# Designing an antibody Fv against aminoacyl carrier protein 1

The target is aminoacyl carrier protein 1 from Bradyrhizobium diazoefficiens.

Target sequence: MQAFNTDVRNRIIKLVKGILEQNALAADVTPQAKLVDVGLTSMDMVNLMLGVEAEFDFTIPQSEITPENFQSVETLERMVMTQLQPATAA

Starting Fv, with VH and VL each numbered sequentially: VH: QVQLVQSGAEVKKPGSSVKVSCKASGYTLTSGAISWVRQAPGQGLEYLGIIYTRRGTTNYNEKFKGRVTITADKSTSTAYMELSSLRSEDTAVYYCARIEYDKDDFQSQDFVWGQGTMVTVSS VL: DVVMTQSPLSLPVTLGQPASISCRSSQSDPYLSLLALYYWFQQRPGQSPRRLIYKVSNRASGVPDRFSGSGSGTDFTLKISRVEAEDVGVYYCMQSLQGTWTFGQGTKLEIK

Modelled complex:
Amino acid sequence: MQAFNTDVRNRIIKLVKGILEQNALAADVTPQAKLVDVGLTSMDMVNLMLGVEAEFDFTIPQSEITPENFQSVETLERMVMTQLQPATAA
Amino acid sequence: QVQLVQSGAEVKKPGSSVKVSCKASGYTLTSGAISWVRQAPGQGLEYLGIIYTRRGTTNYNEKFKGRVTITADKSTSTAYMELSSLRSEDTAVYYCARIEYDKDDFQSQDFVWGQGTMVTVSS
Amino acid sequence: DVVMTQSPLSLPVTLGQPASISCRSSQSDPYLSLLALYYWFQQRPGQSPRRLIYKVSNRASGVPDRFSGSGSGTDFTLKISRVEAEDVGVYYCMQSLQGTWTFGQGTKLEIK
């Protein structure tokens, strides 16, 4: 299992907290908490996805936009880390 | 200023292949996506596929799966679309395009289009 | 597979009169439906497509205010309040899912 990058994790947490603040919400955002449970709506999840693209400077492939990848900060961090790695040679 | 410059017009025989290039200037092709679209004479726009350039992930219109291959060369900031087993119905102008995000409104996407490449398939 | 369906496919309009074009998306995936972005494009004869409307109802830069977009869910409308001669061309609706594009058939607008 690849170790999580705390920089990526913290940047994702900041994005989530920013969306919650726009909604006049404050929540403790832990890496394992389900994002729907911290108060993000479906539209907030779209804004989170777009925020991740802007923050990390890549376009998320449609195939990576799944409930599993967007379940928590931890799962989203894993997807982002994979996308930031150089392509694996065959 | 971002521009997409495509390779020149081609005349091809049925059964052959064509490879159209799309060079980005004013922008490094490292992290976004390049989509490919065609338009046959007098017909509508038709999506072929996309490449997500960070890792080279592709997605193809099912109609063209098996005949279309989209690649990118980050070192030259150039994307390529190759269509094989050409038929006369593949005669069209082929376009590349990329999404350009507005930093102040992530959902306010614009598109940069290449100038188009005419591919004529005739015996 | 998503299909974008436009109506009408041919639209003759008297100069100065309003025009309306409708579009429906067959998108049914609950997750992807939230991520879909909807556009209207104009293609004048001999030119590349030009973005008119993004995010259902927002006019692109330089687009006259006689163009308006509306809609919700899977049903969308482009309206031109007063058609001018320069509006002749083909109009396309389009769904974008992370750069995966699905176009409508196009609506040819003509001055009668």

All structures and binding effects here are computed rather than measured, and they could be mistaken.

## 1. VH S31Y

VH S31, in CDR-H1, lies against target D57 and F58, hydrogen bonds to D57, and pairs backbone to backbone with target T59. My read on VH S31Y is a predicted loss in affinity.

The tyrosine cannot be placed reliably. Its ring may be too bulky for so close an approach. The starting Fv remains the running best.

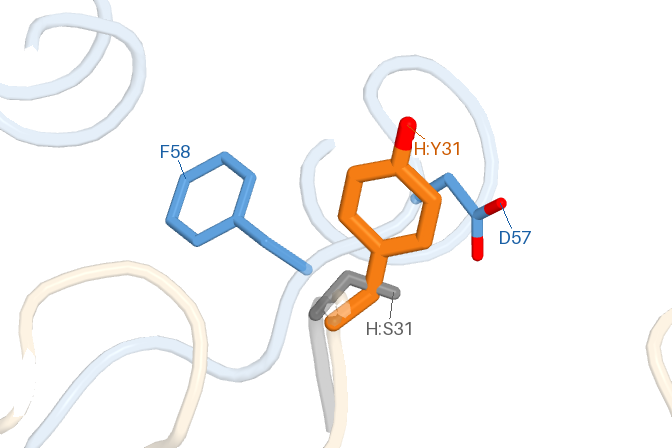
VH S31Y near target D57 and F58, with the old side chain gray, the new one orange and target residues blue. These views use one predicted model apiece and draw its polar contacts as dashes; the text follows the consensus of the predictions, so the two can differ.

## 2. VL L35D

VL L35, in CDR-L1, touches target V46, M49 and I65. When VL L35D is applied, binding is predicted to strengthen.

The aspartate makes no lasting contact, so the benefit may come from the loop resettling. VL Y31 gains target F70 and VL L32 gains target M45 and V46, although VL L34 leaves target S42 and some hydrogen bonds elsewhere disappear. This design becomes the running best.

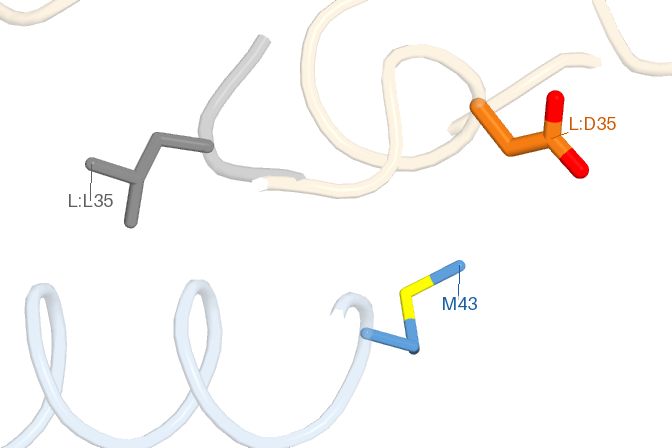
VL L35D near target M43, with the old binder laid onto the new pose.

## 3. VL S33Q

VL S33 rests against target S42 and M43 and shares a backbone hydrogen bond with S42. Within CDR-L1, VL S33Q is predicted to disfavor binding.

No dependable arrangement emerges for the glutamine, which is perhaps too long to sit this near the target helix. Serine stays.

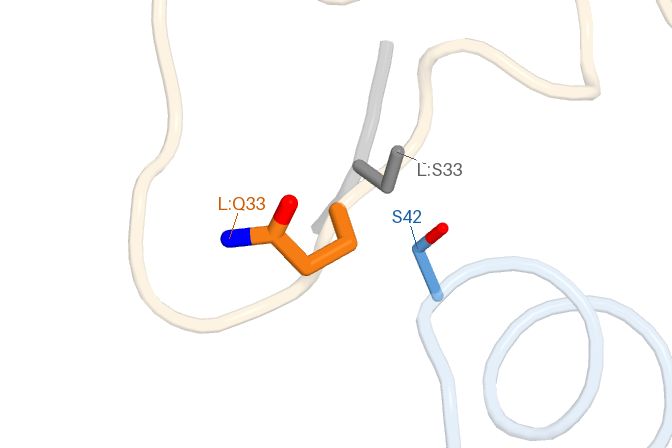
VL S33Q near target S42, with the old binder superimposed on the new pose.

## 4. VH K103E/D104Y/Q107P and VL T100P

In CDR-H3, VH K103 and D104 have no stable partners, and VH Q107 grazes target N47. VL T100, in CDR-L3, touches target Q62. I read this set as a large predicted loss in affinity.

The model gives no trustworthy placement. The prolines may distort their loops, but no single replacement can be blamed, and none is kept.

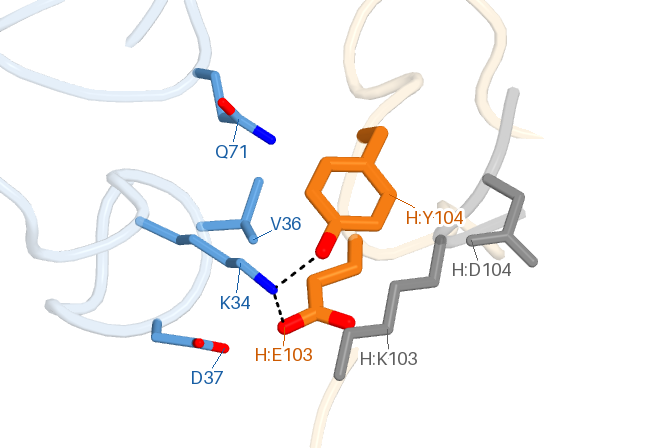
VH K103E/D104Y with target K34, V36, D37 and Q71, the old binder overlaid on the new pose.

## 5. VL Y31F

VL Y31, in CDR-L1, leans on target P67 and F70. With VL Y31F applied, the hold on the target is expected to tighten.

Phenylalanine keeps those partners and adds target M45, I65 and T66. Without its hydroxyl, the ring probably settles more fully into this largely nonpolar patch. VH Y101 also gains hydrogen bonds to the backbone of target E53 and F58. This is the new running best.

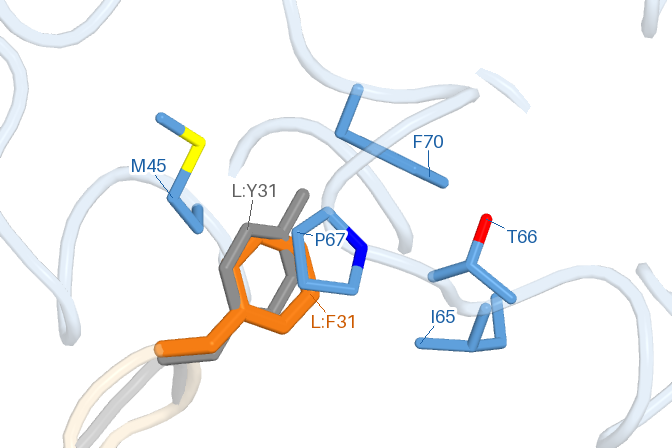
VL Y31F among target M45, I65, T66, P67 and F70.

## 6. VH T53L

VH T53, in CDR-H2, has no persistent contact with the target. VH T53L has a neutral influence on predicted binding.

Leucine finds no partner either, and nearby residues merely trade contacts. Extra nonpolar surface presumably earns nothing unless it reaches the target. The running best is unchanged.

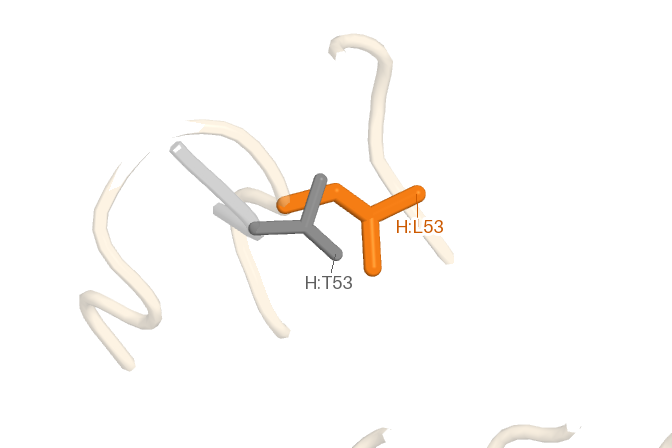
VH T53L, with no target residue close enough to draw.

## 7. VH T57S/D104Y/Q107L and VL S33N

VH T57, in CDR-H2, touches target P61. In CDR-H3, VH D104 lacks a steady partner and VH Q107 lies against target N47, while VL S33 meets target S42 and M43. My read on this combination is a large predicted gain in affinity.

The Fv shifts on the target. VH Y104 covers target L15, G18 and Q22, VH L107 covers target M43, V46, N47 and L50, and both hydrogen bond through their backbones to N47. VH S57 bonds to the backbone of target D57, and VL N33 to target S42. VH S31 loses contacts along target D57 to T59, where VH Y52 gains them.

Burying more helical surface under CDR-H3 is a plausible reason, though this design cannot apportion the credit. VH D104Y also appeared in design 4, so a set's outcome need not reflect each member. All four replacements enter the running best.

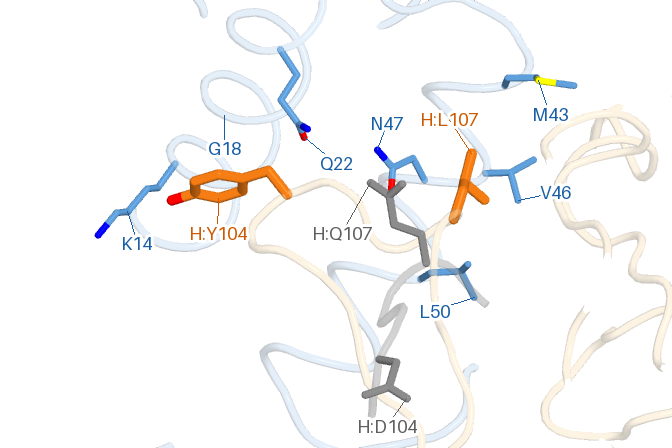
VH D104Y/Q107L with target K14, G18, Q22, M43, V46, N47 and L50.

## 8. VH Y104T

VH Y104 lies across target L15, G18 and Q22. When VH Y104T is applied, modelled binding weakens.

Threonine hydrogen bonds to target Q22 and the G18 backbone but loses L15. The added polar bonds apparently do not replace a broad ring lying on the helix. Tyrosine is retained.

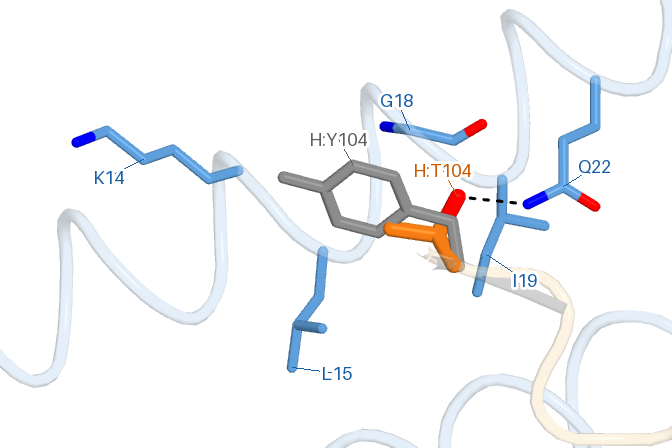
VH Y104T beside target K14, L15, G18, I19 and Q22.

## 9. VH N59Q

VH N59, in CDR-H2, contacts target T59. VH N59Q is predicted neither to favor nor to disfavor binding.

Glutamine touches the same threonine, suggesting that either amide length serves. The replacement is not carried forward.

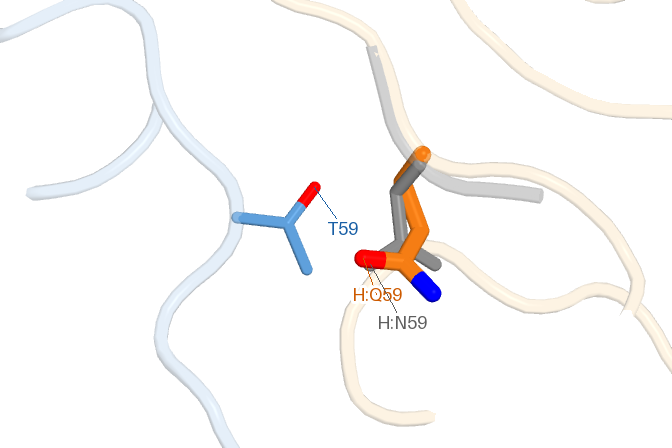
VH N59Q next to target T59.

## 10. VH Y52M

VH Y52, in CDR-H2, sits against target D57 and F58 and hydrogen bonds to target T59. For VH Y52M, I read no real difference in predicted affinity.

Methionine keeps only target D57, and VH R54 loses its salt bridge to that residue. The contacts do not explain why these losses cost so little. Tyrosine stays.

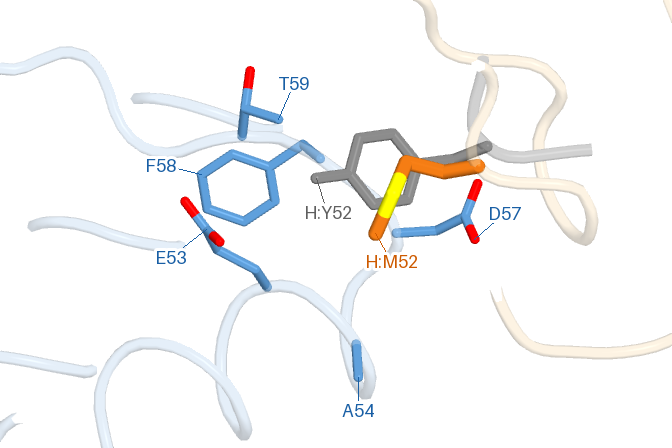
VH Y52M with target E53, A54, D57, F58 and T59.

## 11. VH D102P/Y104F and VL F31L/W101L

VH D102 and VL W101, in CDR-H3 and CDR-L3, have no regular target partners. VH Y104 covers target L15, G18 and Q22, and VL F31 meets target M45, I65, T66, P67 and F70. With this set applied, binding is expected to stay about the same.

VH P102 and VL L101 remain unengaged. VH F104 lies on target K14, L15 and G18, hinting that the ring matters more than its hydroxyl. VL L31 loses target M45 and F70. Gains and losses could be cancelling, and the running best stands.

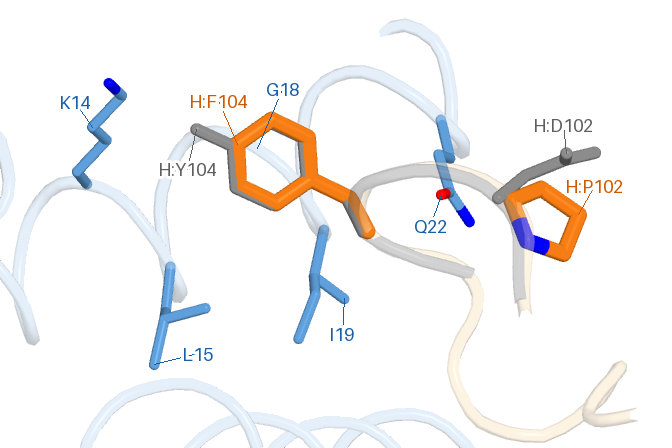
VH D102P/Y104F with target K14, L15, G18, I19 and Q22.

## 12. VH L107P and VL F31Y/N33S/D35L

VH L107 covers target M43, V46, N47 and L50. VL F31 occupies the patch around target P67, VL N33 bonds to target S42, and VL D35 brushes target M43. Together, these replacements strongly disfavor predicted binding.

No reliable bound arrangement is found. The set reverses the gains of designs 2 and 5, and proline removes a backbone NH while constraining CDR-H3. Any of these could contribute, and the design is dropped.

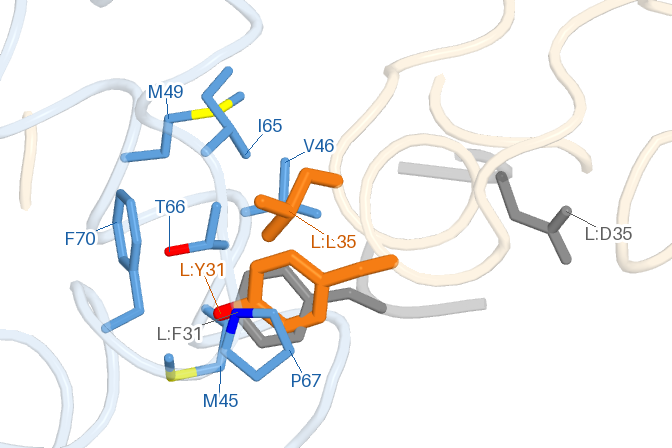
VL F31Y/D35L with target M45, V46, M49, I65, T66, P67 and F70.

## 13. VL Q98H

VL Q98, in CDR-L3, touches target Q62 and I65 and hydrogen bonds to Q62. My read on VL Q98H is essentially unchanged predicted affinity.

Histidine keeps both partners without the hydrogen bond, which therefore seems to add little. Glutamine is retained.

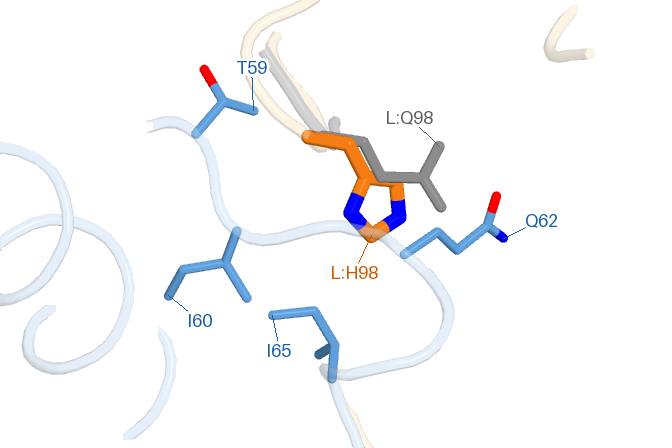
VL Q98H near target T59, I60, Q62 and I65.

## 14. VL F31L

VL F31 spans target M45, I65, T66, P67 and F70. When VL F31L is applied alone, the prediction is that binding probably weakens.

Leucine again misses target M45 and F70, and hydrogen bonds from VH L107 and VL N33 are lost. It seems to fill the patch less well than a ring, a cost the other replacements in design 11 may have masked. Phenylalanine stays.

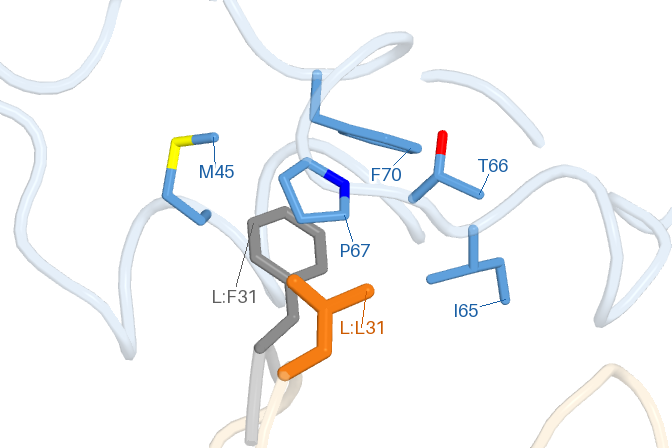
VL F31L among target M45, I65, T66, P67 and F70.

## 15. VH L107A

VH L107 rests on target M43, V46, N47 and L50, with a backbone hydrogen bond to N47. Within CDR-H3, VH L107A disfavors computed binding.

Alanine keeps the backbone bond but gives up the packing, and VH Y104 and F106 lose contacts with target N47. The leucine side chain thus appears to contribute directly and perhaps to steady its neighbors. It remains in the running best.

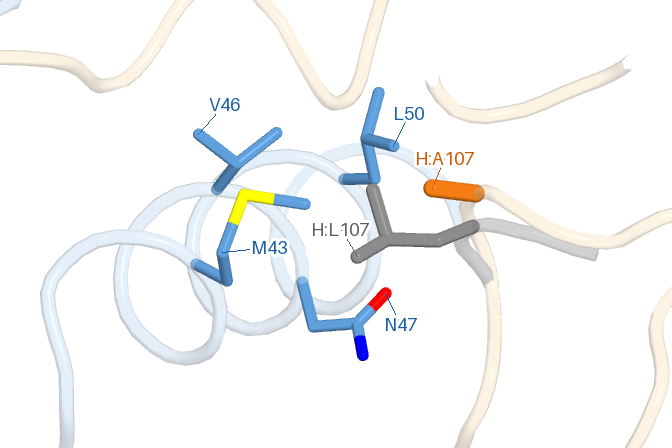
VH L107A facing target M43, V46, N47 and L50.

## 16. VL N33A

VL N33 touches target S42 and hydrogen bonds to it. I read VL N33A as making no real difference to predicted affinity.

Alanine still touches target S42, so the hydrogen bond looks dispensable. Taken with design 3, this suggests that compactness matters more here than polarity. Asparagine is kept.

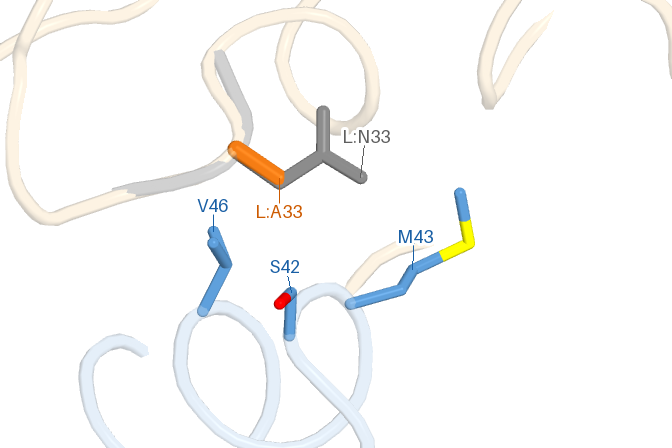
VL N33A near target S42, M43 and V46.

## 17. VH L107N

VH L107 meets the nonpolar target residues M43, V46 and L50, as well as N47. With VH L107N applied, binding is predicted to weaken greatly.

Asparagine hydrogen bonds to the backbone of target M43 and N47 but packs only against N47. VL F31, L32 and L37 also lose nonpolar contacts. Since asparagine is close to leucine in size, polarity is the likely problem: burying an amide costs it its bonds to water. Leucine stays.

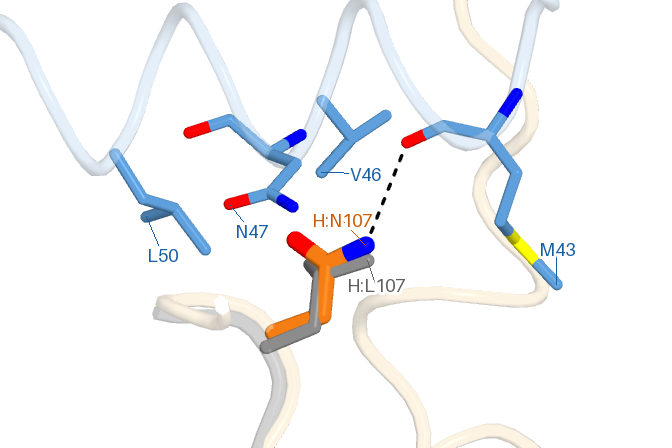
VH L107N facing target M43, V46, N47 and L50.

## 18. VH Y52T/D105Q and VL F31L/D35I

VH Y52 contacts target D57, F58 and T59, and the backbone of VH D105 bonds to target Q22. VL F31 fills the patch around target P67, while VL D35 skims target M43. This combination strongly disfavors modelled binding.

VH T52 bonds to target D57 and keeps F58 but loses T59, and VH Q105 bonds to target Q22. VL L31 lacks target M45 and F70, and VL I35 has no stable partner. VL F31L probably contributes, given design 14, but the contacts do not explain the size of the loss. The set is not kept.

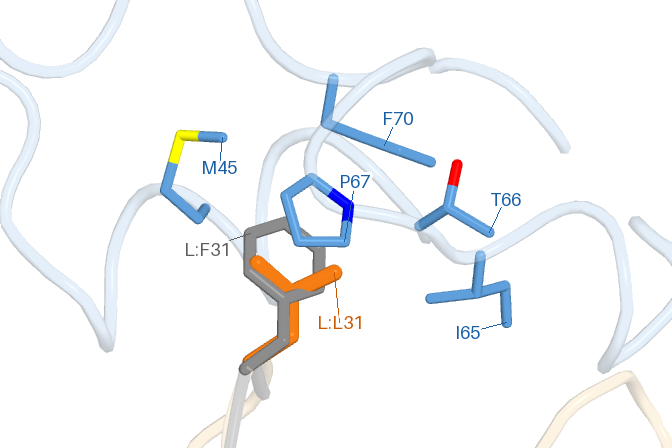
VL F31L with target M45, I65, T66, P67 and F70.

## What the predictions favor

The overall best is design 7, carrying VH T57S/D104Y/Q107L and VL Y31F/S33N/L35D. It is predicted to bind far better than the starting Fv, and its interface is modelled with confidence.

Final Fv: VH: QVQLVQSGAEVKKPGSSVKVSCKASGYTLTSGAISWVRQAPGQGLEYLGIIYTRRGSTNYNEKFKGRVTITADKSTSTAYMELSSLRSEDTAVYYCARIEYDKYDFLSQDFVWGQGTMVTVSS VL: DVVMTQSPLSLPVTLGQPASISCRSSQSDPFLNLDALYYWFQQRPGQSPRRLIYKVSNRASGVPDRFSGSGSGTDFTLKISRVEAEDVGVYYCMQSLQGTWTFGQGTKLEIK

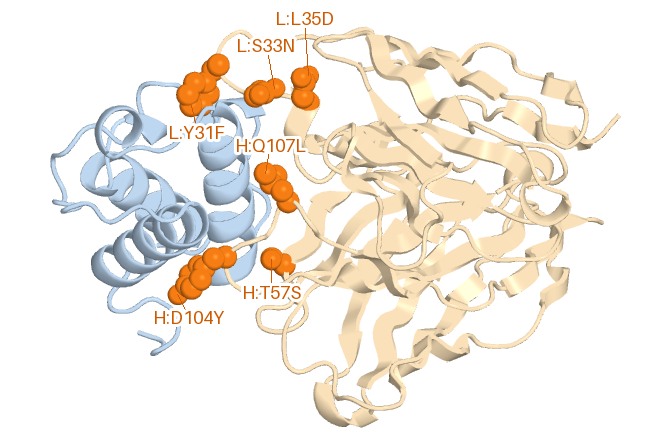
The whole final complex, with the target pale blue, the binder pale orange and side chains that differ from the start as orange spheres.

The predictions chiefly favor nonpolar coverage of the target by CDR-H3 and CDR-L1. They prefer leucine at VH 107 over target M43, V46 and L50, an aromatic ring at VH 104 over target L15 and G18, and phenylalanine at VL 31 against target M45, I65, P67 and F70. VH F106 and VL L32, A36 and L37 extend this surface, though none was varied.

The polar contacts look more forgiving. CDR-H2 gathers around target D57, including a salt bridge from VH R54, yet methionine at VH 52 or glutamine at VH 59 changes little, as does histidine at VL 98. VL 33 suits a compact residue, and VL 35 does better with aspartate than with leucine.

The predictions advise against alanine or asparagine at VH 107, threonine at VH 104, glutamine at VL 33 and, at least in the starting arrangement, tyrosine at VH 31. Proline at VH 107 is suspect, although it appears only in combinations. On these target helices, trading nonpolar packing for extra hydrogen bonds is predicted to cost affinity.